The target is the IclR-ED domain of the HTH-type transcriptional repressor AllR from Escherichia coli.

Target sequence: VLSVAGPFMRRLMLLSGETVNVAIRNGNEAVLIGQLECKSMVRMCAPLGSRLPLHASGAGKALLYPLAEEELMSIILQTGLQQFTPTTLVDMPTLLKDLEQARELGYTVDKEEHVVGLNCIASAIYDDVGSVVAAISISGPSSRLTEDRFVSQGELVRDTARDISTALGL

Starting nanobody, numbered sequentially like the target rather than by an antibody scheme: QVQLQESGGGLVQAGGSLRLSCTTSGRTYRLRVVSWFRQAPGEEREFVGAIDLLSGSTYYADSVKGRFTISRDNAKNTFYLQMNSLKTEDTAVYYCAATRFISGFKKPERYDYWGQGTQVTVSS

Computed backbone of the complex, before any changes:
């Protein structure tokens, strides 16, 4: 994924003005495997290999929304729905509704659900057989990546994820 | 790679019923979603409904919910759109479409494969 994603990550970073991440699922967590920091002094930054909760991070939810409900339920039964912030989705019906909306839109929204002050928008990357293999995201301060930008930025992240998925199938 | 062919369109009176078929062929083994869209003259393609081939879940636009039903027959590689209680505003060319990806499945630009369409006309 990373060998293909670089040019798309750079375009996304330039167009969004926010840090771009690529994450994979490892068991019950999302793991950051790639990052391209935006130019702003106030920005999201985390070490590669950082682990994120699947239910409470934008990238984590993007690794979940393509999965069948049986697999989703199995994962969540093992992890629980730990509360990280006041906006974390902490019950199954609420999480499932959020994931259904993400499937319809093509992107997830993490409105300070993992870290107060941080918003994230992510979308799933698929391999040539249609399995989700990664998520691409933008993350930034909620004061800059504001709610009125979620639709336009979500579409940008969604389109970028599709371009990467298409390139993987070549 | 994947070919889609709609059939079953025609003229029907308001309140009537019609069943459309979408037959799939080619490299169908990785399709994730099959959907129906419709387009009236001078309008953009509108989402009608979808079936997620992984889960079997179906989704419908609000304008058709409760009146239209999607089903599949795996032995015939065919998907059906049962349209009941038809209204004159249901008049359109109906398309089936397919994609490998669940992301954004209500948006027509997310679909890789399209049929040529079948006309449905509902008279008053």
């Amino acid at each position: 994924v990373l060998s293909v994603a670089g040019p798309f990550m750079r375009r996304l970073m330039l167009l969004s003005g926010e840090t771009v991440n690529v994450a994979i699922r490892n068991g019950n967590e999302a793991v950051l495997i790639g990052q391209l920091e935006c130019k702003s002094m106030v920005r999201m930054c985390a070490p590669l290999g950082s682990r994120l909760p699947l239910h409470a991070s934008g990238a984590g939810k993007a690794l979940l929304y393509p999965l069948a409900e049986e697999e989703l339920m199995s994962i969540i039964l093992q992890t629980g729905l730990q509360q990280f912030t006041p906006t974390t989705l902490v019950d199954m019906p609420t999480l499932l509704k959020d994931l259904e909306q993400a499937r319809e839109l093509g992107y997830t929204v993490d409105k300070e659900e993992h870290v107060v002050g941080l918003n994230c928008i992510a979308s799933a990357i698929y391999d040539d057989v249609g399995s989700v293999v990664a998520a691409i995201s933008i993350s930034g301060p909620s004061s800059r990546l504001t709610e009125d930008r979620f639709v336009s930025q979500g579409e940008l992240v969604r389109d970028t994820a599709r371009d990467i998925s298409t390139a993987l199938g070549l | 790679q994947v070919q889609l062919q709609e059939s079953g369109g025609g003229l029907v009176q308001a309140g009537g019923s019609l069943r459309l078929s979408c037959t799939t062929s080619g490299r169908t083994y990785r399709l994730r979603v099959v959907s129906w869209f419709r387009q009236a003259p001078g309008e953009e393609r509108e989402f009608v409904g979808a079936i997620d081939l992984l889960s079997g879940s179906t989704y419908y636009a609000d304008s058709v919910k409760g009146r239209f039903t999607i089903s599949r027959d795996n032995a015939k590689n065919t998907f059906y759109l049962q349209m009941n209680s038809l209204k004159t505003e249901d008049t359109a060319v109906y398309y089936c479409a397919a994609t490998r990806f669940i992301s954004g499945f209500k948006k027509p630009e997310r679909y890789d494969y399209w049929g040529q369409g079948t006309q449905v006309t509902v008279s008053s």

All structures and effects on binding described here are computed predictions, not measurements.

What happens when the binder takes Thr58→Ile in CDR2 and Phe101→Ile in CDR3? The modelled interaction gets much weaker. Thr58 has no consistent contact with the target, while Phe101 rests against the target's Tyr126 and Ser165. With both replaced, the binder can no longer be placed reliably, so the contacts cannot show which substitution is responsible.

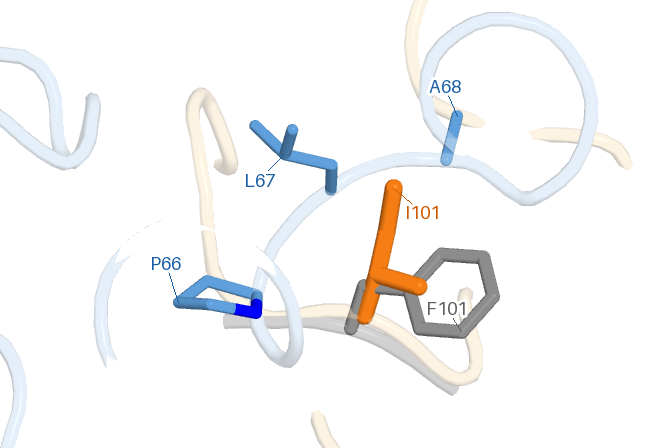
Phe101→Ile near target Pro66, Leu67 and Ala68, with the old binder laid onto the new pose, the old side chain gray, the new one orange and target residues blue. In every panel, a dashed line is a polar contact in that particular model; a bond that most other predictions lack is treated as absent in the text.

How does the starting design respond to Leu54→Gly in CDR2 with Ser103→Asn in CDR3? This pair is expected to reduce affinity. Leu54 lies against target Ala68, and Ser103 hydrogen-bonds to target Tyr65 and Tyr126. Glycine removes the first side chain, and asparagine may fit the tyrosines less well than serine, though the new pose is too uncertain to confirm this.

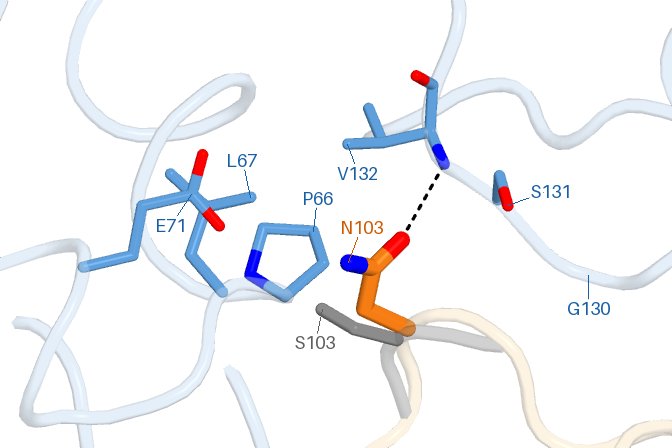
Ser103→Asn near target Pro66, Leu67 and Val132, with the old binder overlaid on the new pose.

What comes of Arg32→Met in CDR1 together with Phe101→Trp? Predicted affinity falls sharply, and no dependable pose emerges. Arg32 donates a hydrogen bond to the backbone of target Pro66, which methionine's side chain cannot do. Tryptophan may also be too bulky for the space beside target Tyr126. Either change could account for the loss.

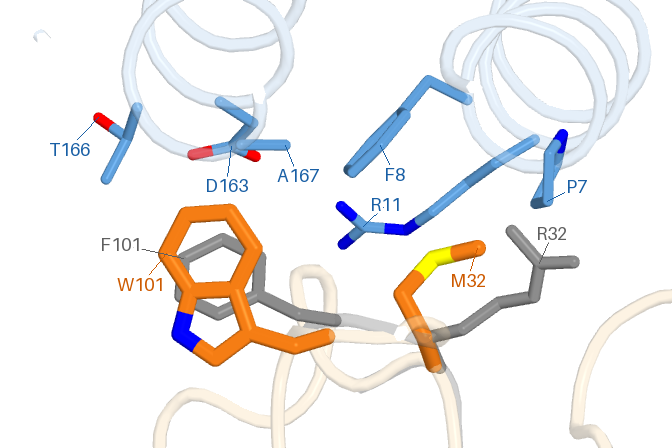
Phe101→Trp and Arg32→Met with target Phe8, Arg11 and Thr166, the old binder laid onto the new pose.

Do the CDR3 substitutions Phe105→Asn and Arg110→Glu help or hurt? They are expected to reduce affinity greatly. Phe105 lies across target Arg103 and Glu104. Arg110 forms a salt bridge with target Asp159 while pressing against the like-charged target Arg158 and Arg162. Glutamate might seem suited to those arginines, but it gives up the bridge, and asparagine gives up a broad packing surface. The resulting placement is uncertain.

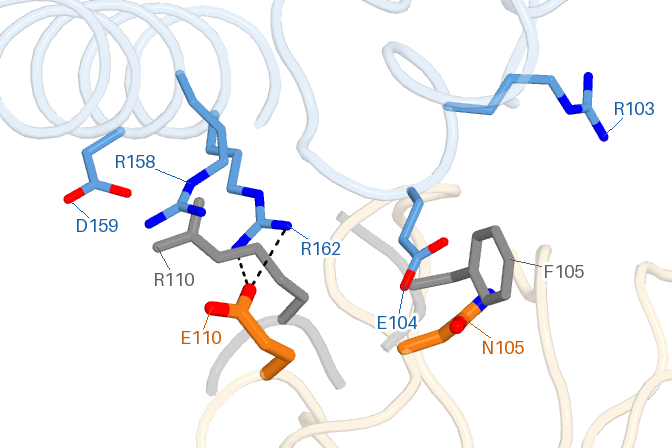
Arg110→Glu and Phe105→Asn with target Arg103, Glu104, Arg158, Asp159 and Arg162.

What about Arg30→Val in CDR1 and Ile102→Glu in CDR3? The modelled interaction becomes far weaker, without a well-defined pose. Arg30 only brushes target Val129, whereas Ile102 nestles against target Tyr65, Pro66 and Arg103. Burying a charge in place of a hydrocarbon is generally costly, which makes Glu102 the likelier cause, although this round does not isolate it.

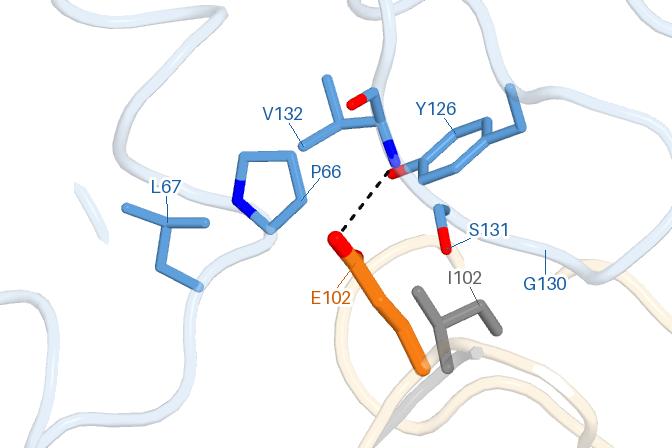
Ile102→Glu near target Pro66, Leu67 and Tyr126, with the old binder superimposed on the new pose.

How do Ser103→Asp and Arg110→Lys fare? Predicted affinity drops, and the binder adopts a different pose. Instead of bonding to the target's tyrosines, Asp103 lies against target Pro66, Leu67 and Val132, making hydrogen bonds to the backbone there but approaching the like-charged target Glu71. Lys110 keeps a positive charge yet finds no lasting partner, so the salt bridge to target Asp159 disappears.

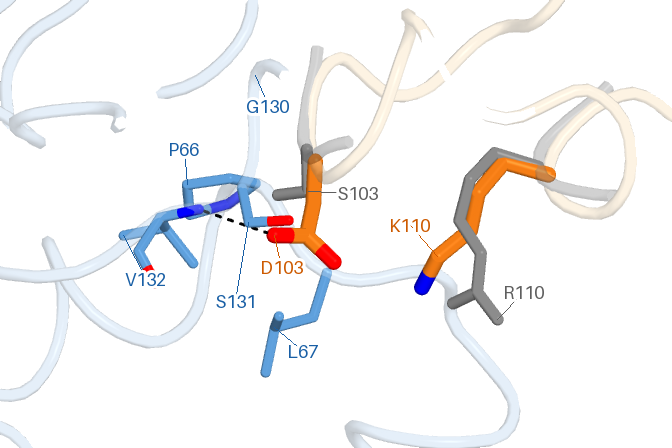
Ser103→Asp and Arg110→Lys with target Pro66, Leu67 and Val132, the old binder laid onto the new pose.

What follows from Arg32→Val and Phe105→Arg? A large loss of affinity is expected, and the binder's position becomes unclear. Valine cannot reproduce the side-chain hydrogen bond to target Pro66. Arginine at binder position 105 could pair with target Glu104, but it also replaces an aromatic ring with a positive charge next to target Arg103, which may be unfavorable.

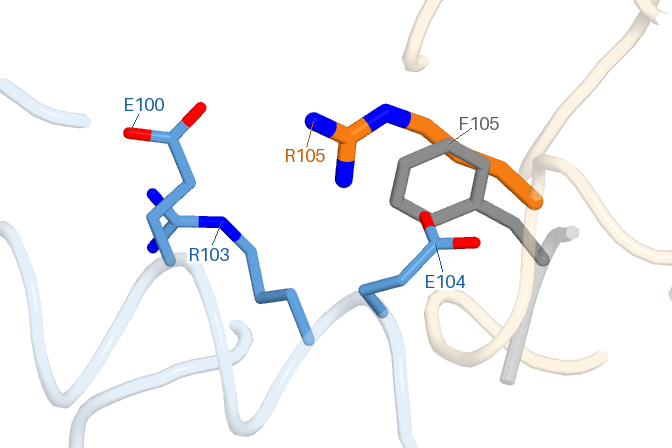
Phe105→Arg with target Glu100, Arg103 and Glu104.

What is the effect of combining Arg32→Phe, Ile102→Leu and, also in CDR3, Lys107→Tyr? The modelled interaction weakens greatly. Lys107 only grazes target Arg158, so it has little contact to lose. Phenylalanine forfeits the bond to target Pro66, and leucine alters the shape presented to target Tyr65, Pro66 and Arg103. With no trustworthy pose, these remain possible explanations.

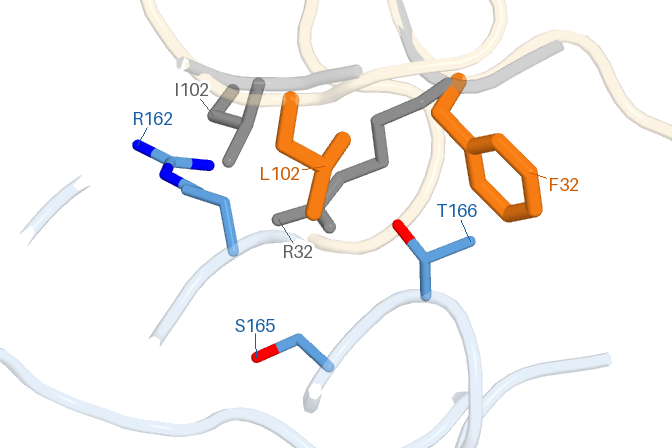
Ile102→Leu and Arg32→Phe with target Arg162, Ser165 and Thr166, the old binder overlaid on the new pose.

What if Leu54→Gly is paired with Phe101→Ile? This combination is expected to enhance affinity, and it becomes the best design so far. Gly54 keeps only a faint contact with target Ala68. Ile101 retains the packing on target Tyr126 and trades target Ser165 for Leu170, which binder Arg100 now also touches. An aliphatic side chain plausibly suits that leucine. Both substitutions appeared in earlier losses, suggesting that their partners then, Thr58→Ile and Ser103→Asn, or those particular combinations, were the problem.

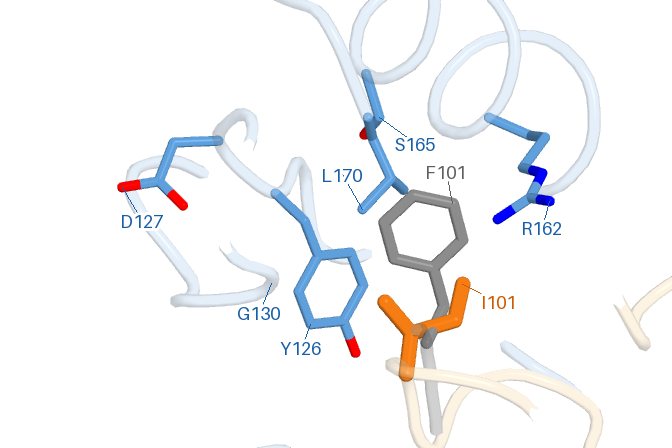
Phe101→Ile with target Tyr126, Ser165 and Leu170.

With Gly54 and Ile101 carried forward, what do Gly104→Ala and Arg110→Tyr in CDR3 do? The modelled interaction gets weaker. Ala104 preserves glycine's backbone hydrogen bond with target Arg103. Tyr110 replaces the salt bridge with hydrogen bonds to target Arg158 and Asp159, and lies against target Arg158 and Arg162. Elsewhere, binder Ile102 loses its packing on target Tyr65, binder Ser103 loses its bond to that tyrosine, and binder Arg100 leaves target Leu170. These losses may outweigh the new bonds.

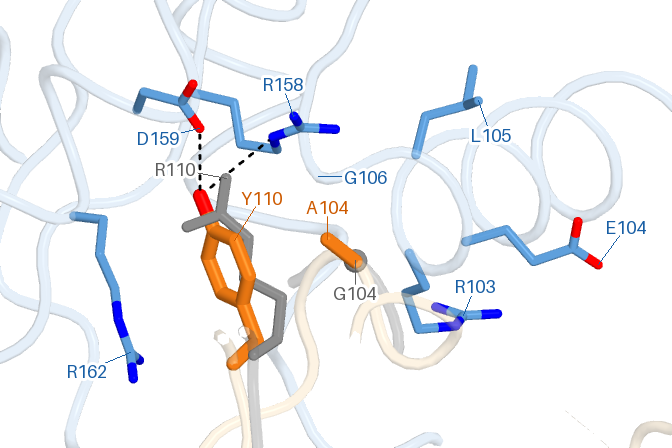
Arg110→Tyr and Gly104→Ala with target Arg103, Arg158, Asp159 and Arg162.

How does the binder take to Tyr29→Phe in CDR1 alongside Ser103→Asp and Gly104→Ala? Its predicted affinity is far below that of the best design so far. Tyr29 makes no persistent target contact, while Ser103 bonds to target Tyr65 and Tyr126 and Gly104 to the backbone of target Arg103. Adding a charge and a methyl group here might disturb the loop, but the pose is too doubtful to tell.

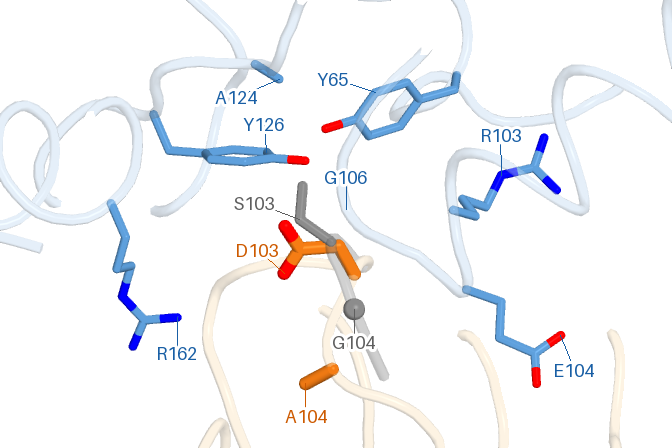
Ser103→Asp and Gly104→Ala with target Tyr65, Arg103 and Tyr126.

Where do Gly104→His and Arg110→Trp lead? Expected affinity stays about the same, and neither is kept. His104 holds the backbone bond to target Arg103 and adds contacts with target Glu104, Leu105 and Arg158. Trp110 lies on target Arg158 and Arg162, removing both the charge repulsion and the salt bridge. New hydrogen bonds form to target Leu67, Glu69 and Tyr126, but binder Ile102 and Ser103 let go of target Tyr65. The gains and losses seem to cancel.

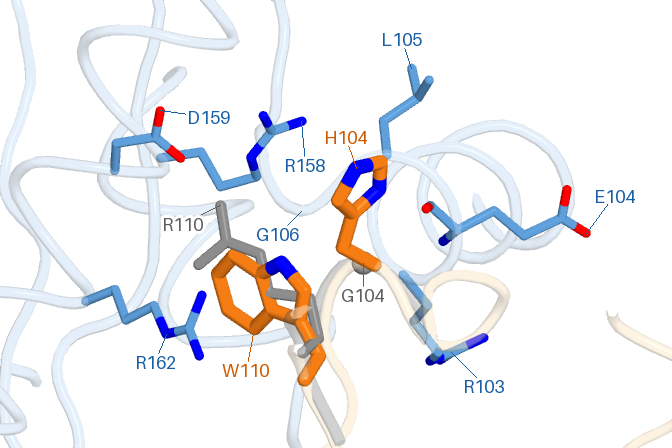
Gly104→His and Arg110→Trp with target Arg103, Glu104, Leu105, Arg158 and Arg162.

What results when Leu53→Trp in CDR2 accompanies Ser103→Asp and Gly104→Ala? The modelled interaction is much weaker, with no settled placement. Leu53 has no regular contact with the target, so lost packing there offers no explanation. The other substitutions again alter the segment bonded to target Tyr65, Tyr126 and Arg103, suggesting that the pair is poorly tolerated in this design, though it is not tested alone.

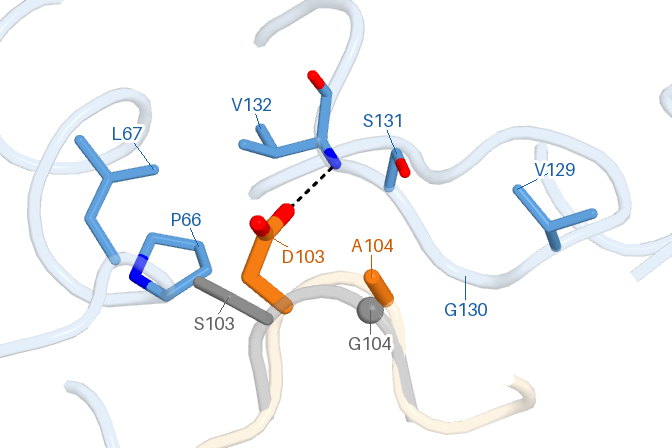
Ser103→Asp and Gly104→Ala near target Pro66, Leu67 and Val132, with the old binder laid onto the new pose.

How does Ser103→Tyr work out with Arg110→Trp? The modelled interaction gets stronger, and both enter the best design so far. Tyr103 gives up serine's bonds to the target tyrosines and instead hydrogen-bonds to target Ser165 and the backbones of target Ala124 and Ala161, with its ring against target Tyr126, Arg158 and Arg162. Trp110 covers those same arginines, whose flat, charged ends generally suit aromatic rings. Binder Asp52 gains a salt bridge to target Arg103, and binder Gly54 a backbone bond to target Glu69, although some packing is lost elsewhere. Neither substitution can take sole credit.

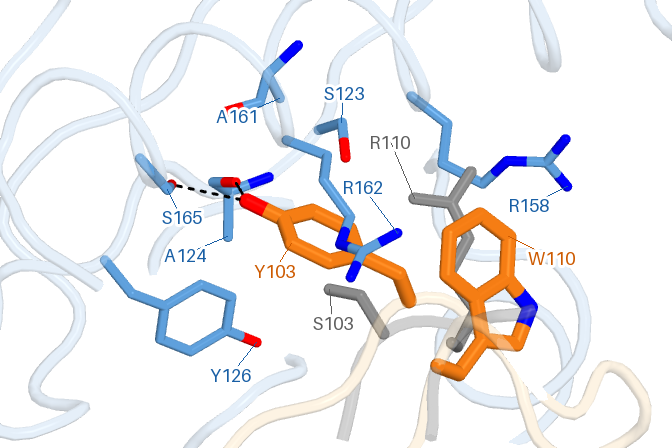
Ser103→Tyr and Arg110→Trp with target Ala124, Tyr126, Arg158, Ala161, Arg162 and Ser165.

From this design, what do Ser55→Gly in CDR2 and Trp110→Tyr bring? They are expected to reduce affinity. Binder position 55 only skims target Glu69 before and after. Tyr110 keeps the packing on target Arg158 and Arg162 and adds hydrogen bonds to target Arg158 and Asp159. Contacts with target Glu104 grow, but binder Tyr59 parts from target Glu100 and binder Arg30 loses its bond to target Val129. Extra hydrogen bonds at one position do not guarantee a better interface overall.

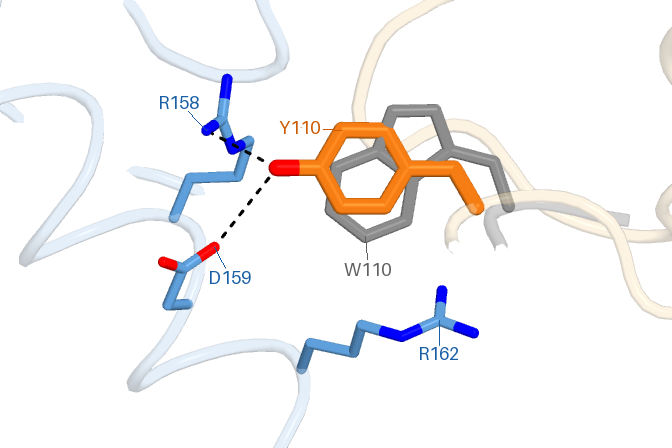
Trp110→Tyr with target Arg158, Asp159 and Arg162.

What happens with Ser55→Gly, Tyr103→Asp and Gly104→Ala together? Predicted affinity rises, and all three are carried forward. Asp103 exchanges tyrosine's bonds around target Ala124 for hydrogen bonds to target Tyr65 and Tyr126, whose hydroxyls are natural donors to a carboxylate. Ala104 keeps the backbone bond to target Arg103, and Gly55 still only skims target Glu69. Binder Arg100, Ile102 and Lys106 gain contacts with target Leu170, Pro66 and Glu104 respectively, while binder Asp52 loses its salt bridge. Asp103 and Ala104 fared badly before, so context appears to matter: Trp110 and Gly55 are now present, and binder Tyr29 and Leu53 are intact.

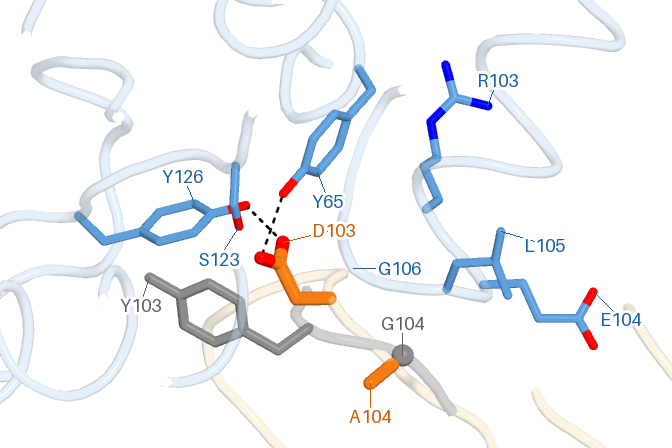
Tyr103→Asp and Gly104→Ala with target Tyr65, Arg103, Gly106 and Tyr126.

How do Arg100→Met and Ile102→Glu in CDR3 compare with the best design so far? The modelled interaction gets far weaker, and the pose becomes unreliable. Binder Arg100 bonds to the backbone of target Asp128 and leans on target Leu170, and methionine's side chain could replace only the packing. Glu102 again puts a charge where isoleucine meets target Tyr65 and Pro66, strengthening the suspicion that this spot needs a nonpolar residue.

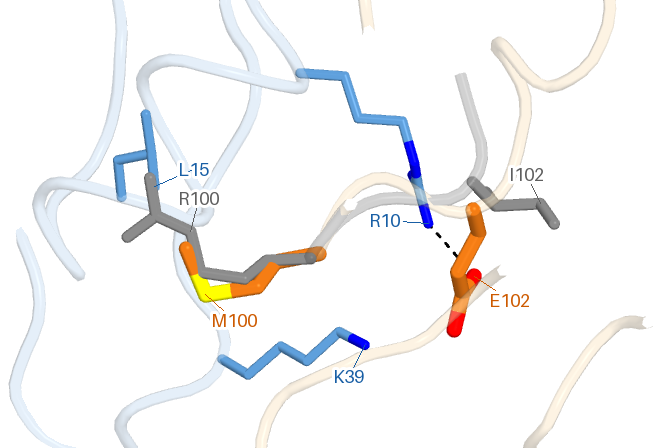
Ile102→Glu and Arg100→Met with target Arg10, Leu15 and Lys39, the old binder superimposed on the new pose.

What do Gly54→Tyr and Arg100→Asn do to the design? Affinity is expected to fall. Tyr54 rests on target Ala68 but lacks glycine's backbone bond with target Glu69. The shorter Asn100 loses the bond to target Asp128 and scarcely reaches target Gly130 and Leu170. Binder Tyr59 also comes away from target Glu100. The new packing apparently does not make up for these losses.

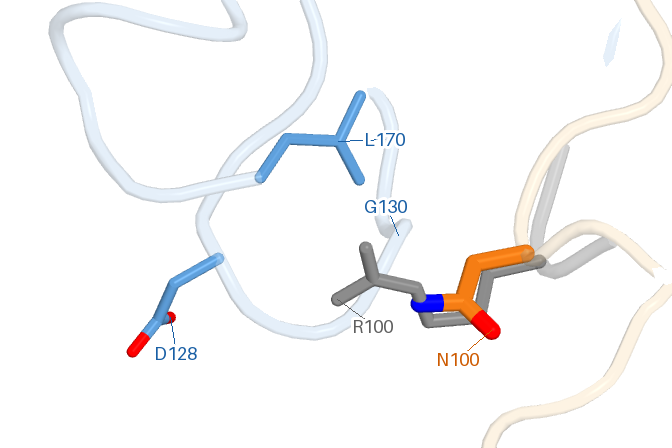
Arg100→Asn with target Asp128, Gly130 and Leu170.

The best design overall carries Leu54→Gly, Ser55→Gly, Phe101→Ile, Ser103→Asp, Gly104→Ala and Arg110→Trp. Its interface is predicted with confidence, and its modelled interaction is much stronger than that of the starting nanobody.

Final sequence: QVQLQESGGGLVQAGGSLRLSCTTSGRTYRLRVVSWFRQAPGEEREFVGAIDLGGGSTYYADSVKGRFTISRDNAKNTFYLQMNSLKTEDTAVYYCAATRIIDAFKKPEWYDYWGQGTQVTVSS

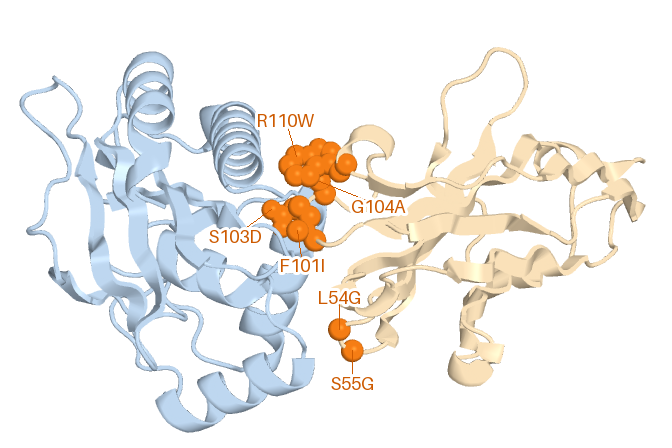
The whole final complex, with the target pale blue, the binder pale orange and the side chains that differ from the start as orange spheres.

The predictions favor an interface carried mainly by CDR3. Binder positions 101 and 102 suit isoleucine, the first against target Tyr126 and Leu170 and the second against target Tyr65, Pro66 and Arg103. Binder position 103 does best as an aspartate bonded to both target tyrosines, though only in the final combination; tyrosine is an alternative with different contacts. Binder position 104 bonds through its backbone to target Arg103, while binder Phe105 and Lys106 supply a ring and a positive charge at target Glu104. At binder position 110, the favored designs lay an uncharged tryptophan over target Arg158 and Arg162. Around this core, they keep binder Arg32 and Arg100 as donors to the target's backbone, and Gly54 close to target Glu69.

The predictions argue against a negative charge at binder position 102, against replacing binder Arg32, Arg100 or Phe105, and against glutamate, lysine or tyrosine at binder position 110. Because every round changes several residues together, these preferences are inferences, and each is best judged alongside the rest of the design.